Interviewer: The starting design is an 87-residue minibinder: DDDDDDDEDFKTVTVKEFIDILSDLLLKLKKKKSKGNKVYNLIFKSDVDEEFVKELFKIFKRAFKNNGIDNFKMSLKGNKFKLEVKS

Its target is a cupin domain-containing protein from the Terrabacteria group: MFPVGNPNVAYEKYFTGRTFLAPLTSGQSMGVANVTFIDGAHTFWHIHHGTCQILVAESGSGYVQIWGQEPVELIPGVVFTVPEGVKHWHGAAPGKMMQHLSIMQSNSEVSTEWLEPVDAKFFESLRK

Co-folded model of the target and the binder:
């Protein structure tokens, strides 16, 4: 059972809804964090430069979507790799909670480019 | 049950309001090392899914403990949430 961590105030302007962020590593070439998405919370569209992002679904139900592709459901046990330089979003499904690990390289060549919010009508259409 | 005072003192909340209230409280408690008993009595609107509320309760209970807030008492009875925080 991974820590829930702190309310994610530093990045809240790039997320829809409330999330918690628990960094699990520090000072290493690979960064691992546990992210908790509450009640349909999800990221904006974004791109990680200099690293892929591995998502390890832990609990609940959510999605990851690569731009131009259909969303892929994140349920416990799913591991999804977002390739470097690829526009995507992820988070909890509408009305659900979701936790996943985020695994990325952590060095001076890594950066995140935050883009637009996920369209609200499209997101709501994912409600089962 | 005979605890009519609990019903009269409860603030009715949506899920969003509950999340906002508890998240903001957690941030305040983490920043402040001083102070006093605080009591929160919240009741979810009757159309909220009971299993979702139970999951939400477990997440916040863990978040409080993970943030070193040890002197608190949380309970959930149906849709009635109580939190007492002691310094």
């Amino acid at each position: 059972m991974f820590p829930v961590g702190n309310p994610n105030v530093a990045y809240e302007k790039y997320f829809t809804g409330r999330t918690f962020l628990a960094p699990l590593t520090s000072g290493q070439s690979m960064g691992v964090a546990n992210v908790t998405f509450i009640d349909g919370a999800h990221t904006f569209w974004h791109i990680h430069h200099g690293t892929c992002q591995i998502l390890v679904a832990e609990s609940g139900s959510g999605y990851v979507q690569i731009w131009g592709q259909e969303p892929v459901e994140l349920i416990p046990g799913v591991v999804f790799t977002v390739p470097e330089g690829v526009k995507h979003w992820h988070g909890a499904a509408p009305g659900k909670m979701m936790q996943h690990l985020s695994i990325m390289q952590s060095n001076s060549e890594v950066s995140t480019e935050w883009l637009e919010p996920v369209d609200a009508k499209f997101f709501e259409s994912l409600r089962k | 049950d005979d605890d009519d005072d609990d019903d009269e003192d409860f603030k009715t909340v949506t899920v969003k309001e509950f999340i906002d209230i508890l998240s903001d409280l957690l941030l305040k408690l983490k920043k402040k090392k001083s102070k006093g008993n605080k009591v929160y009595n919240l009741i979810f609107k009757s159309d909220v899914d009971e299993e979702f509320v139970k999951e939400l309760f477990k997440i916040f209970k863990r978040a409080f403990k993970n943030n070193g807030i040890d002197n608190f008492k949380m309970s959930l009875k149906g849709n009635k949430f109580k939190l007492e925080v002691k310094s």

How do they sit together?

Designer: The binder's helix 2 lies against the target's P7, V9, R18, I38 and D39, with salt bridges from binder D20 and D24 to R18. Helix 3 covers the target's F20, T36, I38 and M97 and hydrogen bonds to the backbone of its N-terminal loop. All structures and binding effects here are computed and would need confirming by experiment.

Interviewer: In the first round, do D20P, K30L, L56V and I59V together leave affinity intact?

Designer: No, predicted affinity drops, and the model cannot place the binder reliably. Proline removes a salt bridge to the target's R18 and may distort helix 2, leucine cannot keep the side-chain hydrogen bond to its N6, and both valines offer its M97 less surface. Any could contribute.

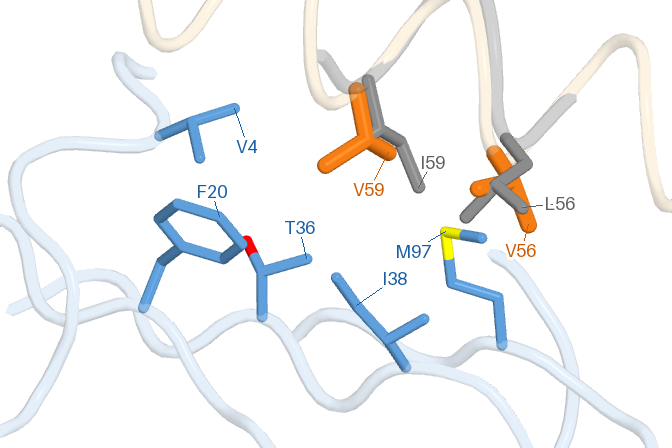
Binder I59V and L56V near target T36, I38 and M97, with old side chains gray, new ones orange and target residues blue. The close-ups each come from a single predicted structure, whose polar contacts are dashed; the description keeps to bonds found in a majority of the models.

Interviewer: Does F52S make this a weaker binder?

Designer: Yes, much weaker in the prediction, with no dependable pose. Binder F52 rests against the target's D39, K96 and M97, and small, polar serine probably leaves that patch uncovered.

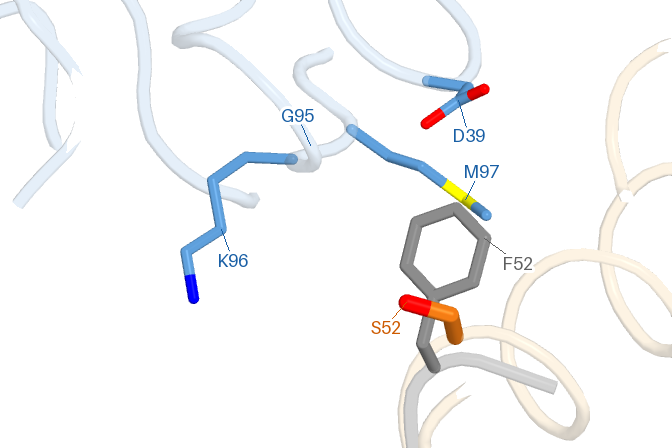
Binder F52S beside target D39, K96 and M97.

Interviewer: Is the I19V variant worth pursuing?

Designer: Yes, it is predicted to bind far better and becomes the baseline. One carbon shorter, valine keeps the target's R18 but releases its I38, which also trades binder F60 for I59 as a neighbor. The helices may settle more comfortably, though these contacts don't explain so large a gain.

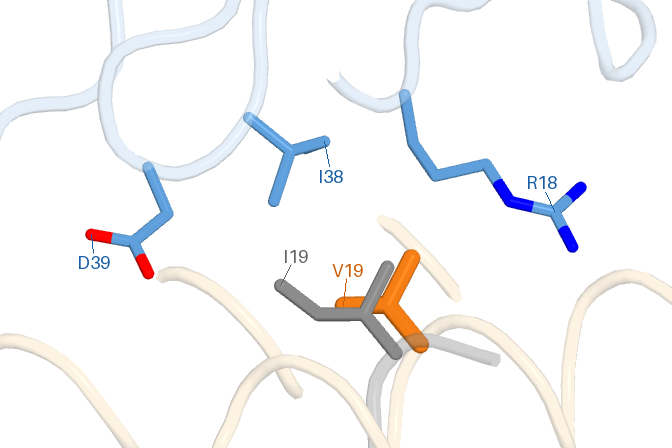
Binder I19V beside target R18, I38 and D39.

Interviewer: Does L56I tend to improve or spoil binding?

Designer: It tends to spoil predicted binding. In the baseline, leucine reaches the target's I38 and M97, while isoleucine keeps only M97. Binder I59 also loses I38, although F52 picks up the target's G95. Branching nearer the backbone seems to fit less well here.

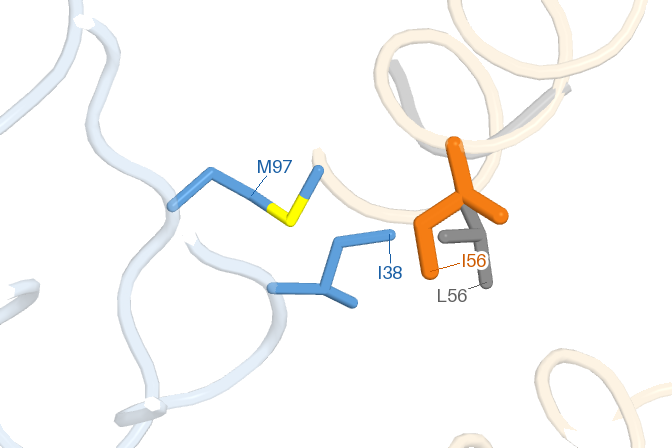
Binder L56I beside target I38 and M97.

Interviewer: Does affinity survive L27I, I59H, F60L and R62V?

Designer: No, computed affinity falls steeply, and no convincing complex emerges. Histidine brings polarity to where binder I59 meets the target's T36, I38 and M97, and valine lacks arginine's reach toward its M1 and V4. Both are plausible causes, but neither is isolated.

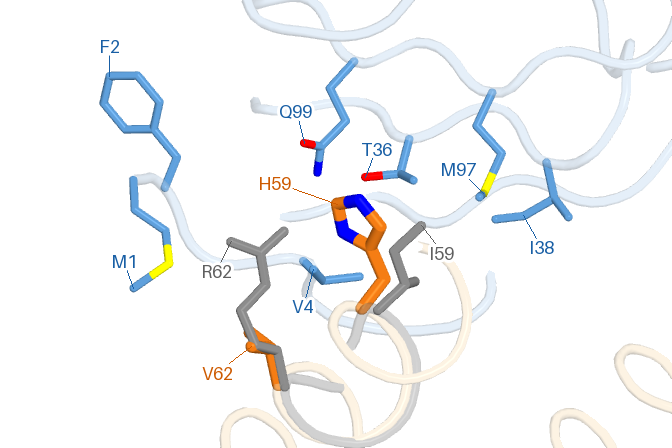
Binder I59H and R62V, overlaid on the baseline pose, near target M1, V4, I38 and M97.

Interviewer: Do L56Y, I59F, F60W and N66T weaken the binder?

Designer: Yes, greatly, by prediction, and its placement becomes uncertain. Three side chains grow at once opposite the target's F20, I38 and M97, perhaps crowding them, and the asparagine that hydrogen bonds to the target's V4 backbone goes. The result judges only the combination.

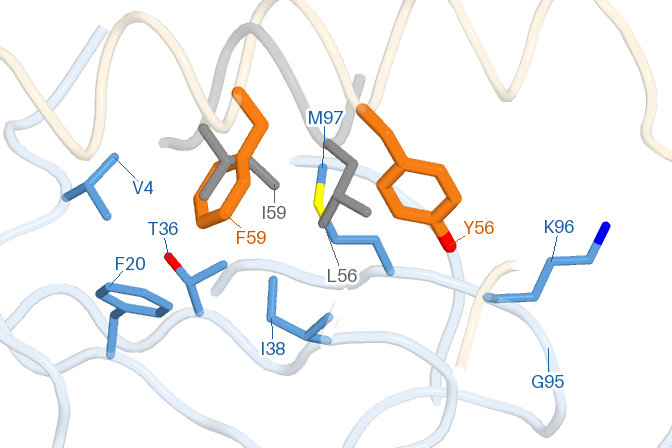
Binder I59F and L56Y near target F20, T36, I38 and M97.

Interviewer: Is L26V worth taking further?

Designer: No, it is expected to bind worse. Leucine sits against the target's P7, which the shorter valine only grazes, so lost nonpolar contact is the likely cause. Binder R62 also exchanges contact with the target's M1 for a hydrogen bond to its Q99.

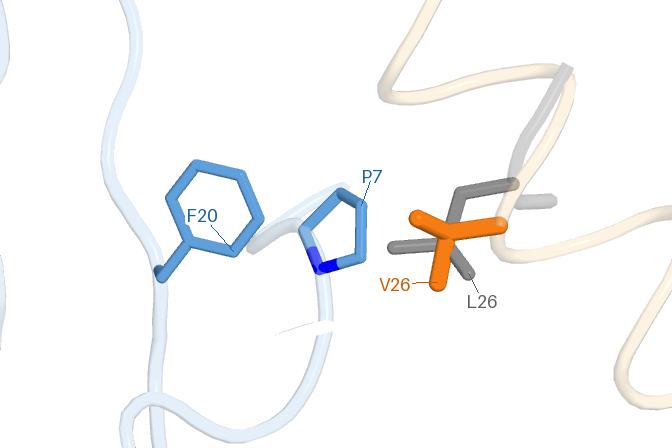
Binder L26V beside target P7 and F20.

Interviewer: Do L26K, L27Q, F60I and N66A help or harm binding?

Designer: They harm it severely in the model, which finds no trustworthy arrangement. The leucines covering the target's P7 and V9 become charged or polar, the ring against its F20 goes, and alanine cannot hydrogen bond through its side chain to the V4 backbone. The losses may add up.

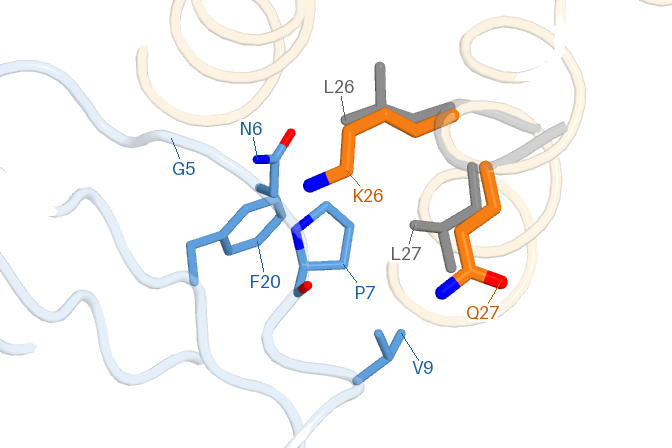
Binder L26K and L27Q, overlaid on the baseline pose, near target P7, V9 and F20.

Interviewer: Do V15S, S23T, F52L and M74I leave affinity intact?

Designer: Predicted affinity actually increases, and all four enter the baseline. Serine turns simple contact with the target's D39 into a hydrogen bond, and threonine adds its R18 alongside P7. Leucine keeps the target's D39 and M97 but not K96, while binder I74, on a strand, makes no lasting target contact. Binder V19 gains the target's I38 and L26 its F20, though L56 loses I38 and some contacts with its N6 go. No single substitution can claim the credit.

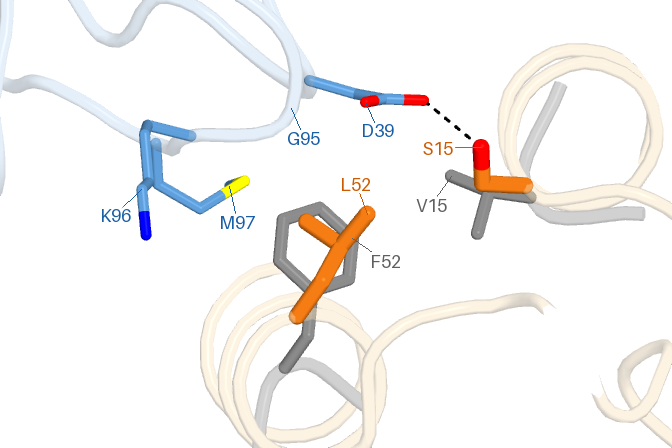
Binder F52L and V15S near target D39, K96 and M97.

Interviewer: Does I59F alone make the binder weaker?

Designer: No, it is predicted to be stronger, and this is the new baseline. The ring keeps the target's T36, I38 and M97 and adds its V4 and F20, apparently bridging the strands and the N-terminal loop. The same substitution fared badly among other changes in round six, so context matters.

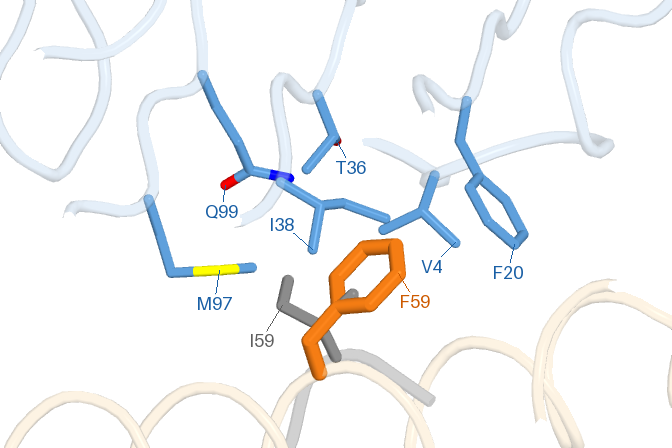
Binder I59F among target V4, F20, T36, I38 and M97.

Interviewer: Is F59L worth pursuing?

Designer: No, its modelled binding is far worse. Leucine holds the target's V4, I38 and M97 but loses F20 and T36. Binder L52 also slips from the target's G95, and N66 fits less closely against its V4. Being nonpolar seems insufficient without the ring's breadth.

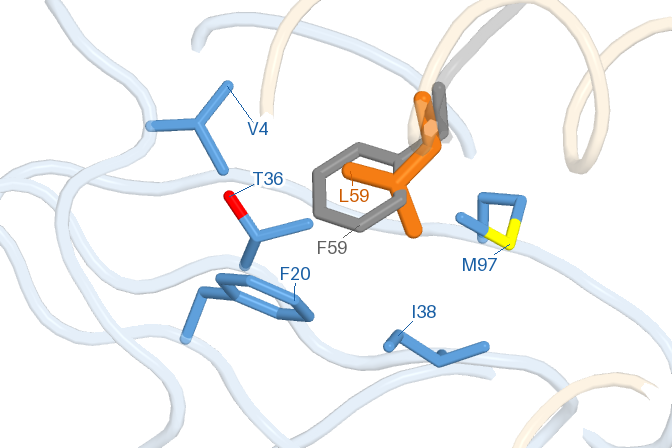
Binder F59L among target V4, F20, T36, I38 and M97.

Interviewer: Do S15M, K16M, K30I and N67W improve binding or spoil it?

Designer: They spoil it badly, in the prediction. Hydrogen bonds from binder 15 to the target's D39 and from binder 30 to its N6 disappear, and M16 stays clear of the target. Tryptophan keeps the bond to the target's G5 backbone and leans on G5 and N6, but binder A63 loses the target's F20. These polar spots probably prefer polar partners.

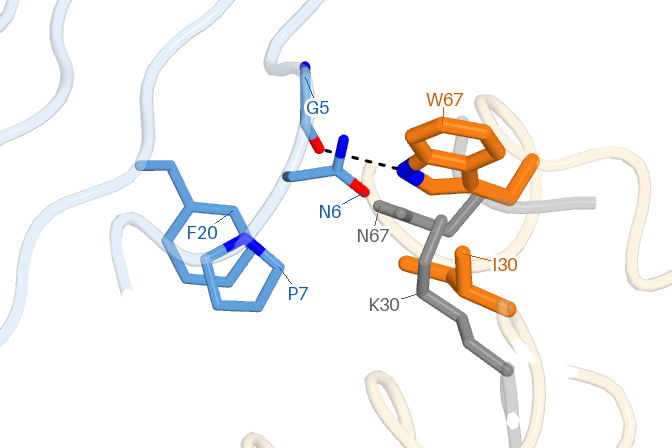
Binder N67W and K30I near target G5, N6 and P7.

Interviewer: Does L27I preserve affinity?

Designer: Yes, predicted affinity is about the same, and the baseline stays. Isoleucine covers the target's P7 and V9 as leucine does, suggesting either shape serves.

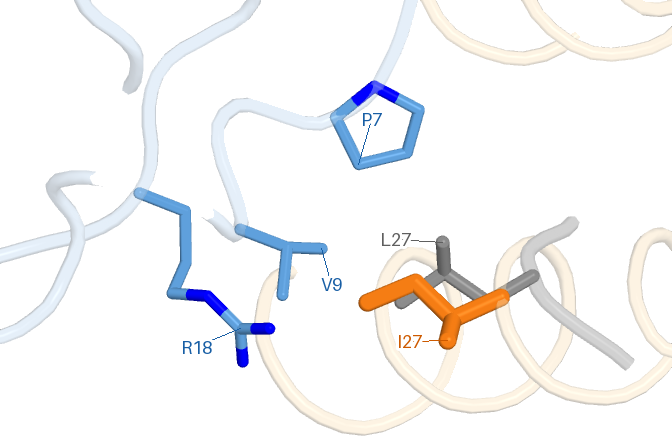
Binder L27I beside target P7 and V9.

Interviewer: Does F60Y weaken binding?

Designer: No, computed binding is essentially unchanged, so we keep phenylalanine. Either ring meets the target's F20, and the hydroxyl finds no new target partner.

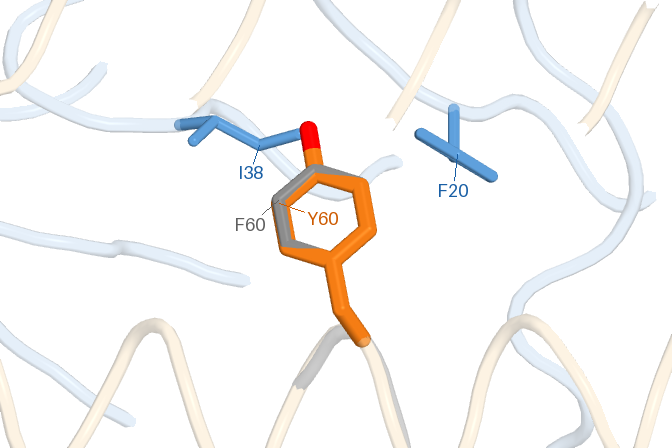
Binder F60Y beside target F20 and I38.

Interviewer: Is a variant with D20E, I21T, E55D and F59L worth pursuing?

Designer: No, it is predicted to bind far worse. Binder E20 keeps the salt bridge to the target's R18, D55 still meets its M97, and T21 is off the interface. But binder T23 and D24 lose R18, and L59 loses the target's T36. F59L is the leading suspect, given its effect alone.

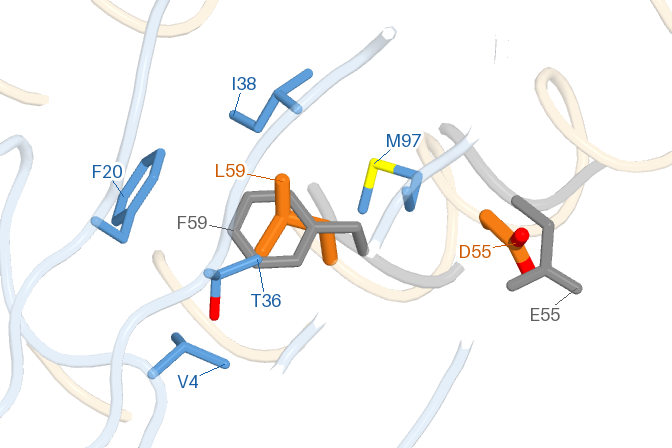
Binder F59L and E55D near target F20, T36, I38 and M97.

Interviewer: Which way do S15D, V19P, F59P and R62N move binding?

Designer: Sharply downward in the model, with no credible docking. Each interface helix receives a proline, which likely disrupts it, and the ring at 59 is gone. Aspartate may repel the target's D39, and asparagine is probably too short to replace arginine along its N-terminal loop.

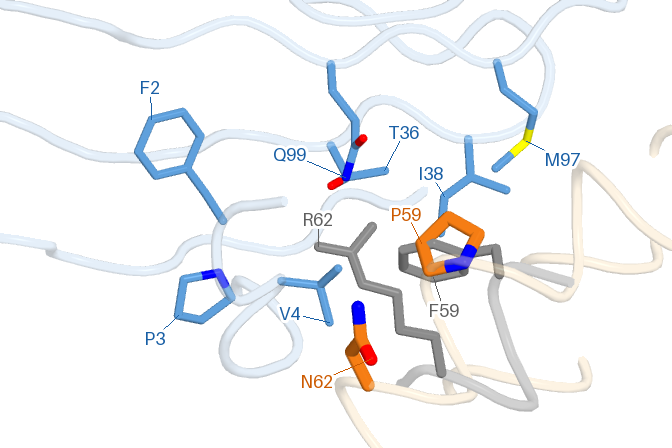
Binder F59P and R62N, overlaid on the baseline pose, near target F2, V4, I38 and M97.

Interviewer: Is affinity intact with F18A, I21T, E50P and K73S?

Designer: Yes, it is predicted to be about level, and the baseline stands. None of these binder positions holds a steady contact with the target before or after, which probably explains the tolerance.

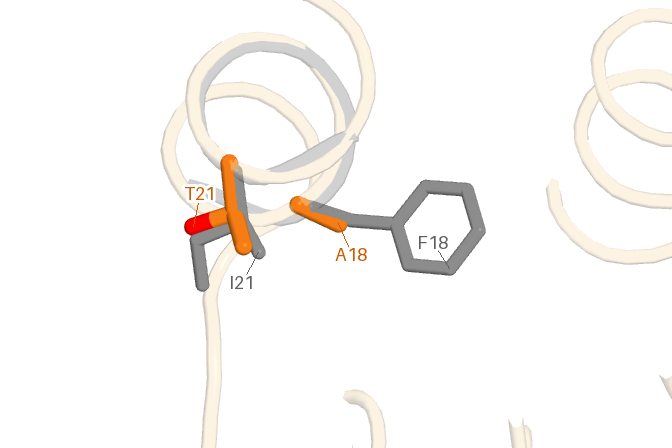
Binder F18A and I21T, with no target residue near enough to draw.

Interviewer: Do V19D, R62M, A63F and N67I make a weaker binder?

Designer: Yes, far weaker by prediction, and the pose is unresolved. Aspartate puts charge beside the target's I38, and phenylalanine may crowd its F20 where alanine fits. Methionine and isoleucine replace side chains that hydrogen bond to the target's F2 and G5 backbone. Their shares can't be separated.

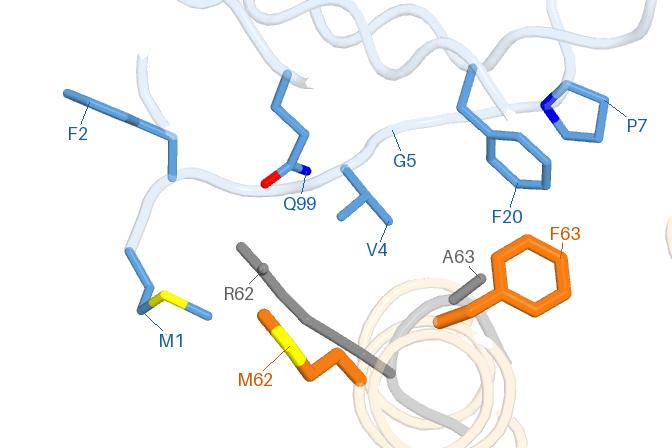
Binder R62M and A63F, overlaid on the baseline pose, near target F2, V4, G5 and F20.

Interviewer: Which design is best overall?

Designer: The one from round ten, carrying V15S, I19V, S23T, F52L, I59F and M74I. It has a confidently modelled interface and is predicted to bind far better than the start: DDDDDDDEDFKTVTSKEFVDILTDLLLKLKKKKSKGNKVYNLIFKSDVDEELVKELFKFFKRAFKNNGIDNFKISLKGNKFKLEVKS

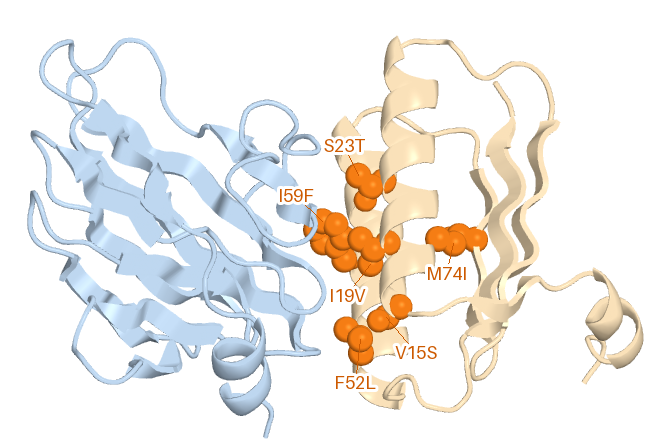
The final complex, with target pale blue, binder pale orange and side chains changed from the start as orange spheres.

Interviewer: What does this target want from a binder?

Designer: The predictions favor phenylalanine at binder 59, spanning the target's V4, F20, T36, I38 and M97. Around it they favor valine at 19, leucine at 26 and 56, and a sizable nonpolar residue at 52. Leucine or isoleucine serves at 27, and phenylalanine or tyrosine at 60.

The best model also has a polar rim, though its parts are not tested singly. Binder S15 bonds to the target's D39, D20 and D24 to its R18, and K30 to its N6, while R62, N66 and N67 hold its N-terminal backbone.

The predictions argue against leucine at 59, serine at 52, valine at 26 and isoleucine at 56. Less certainly, since these come in groups, they discourage prolines at the helices' contact positions, charge against the nonpolar patches, several bulky additions at once, and trading the rim's hydrogen bonds for nonpolar side chains.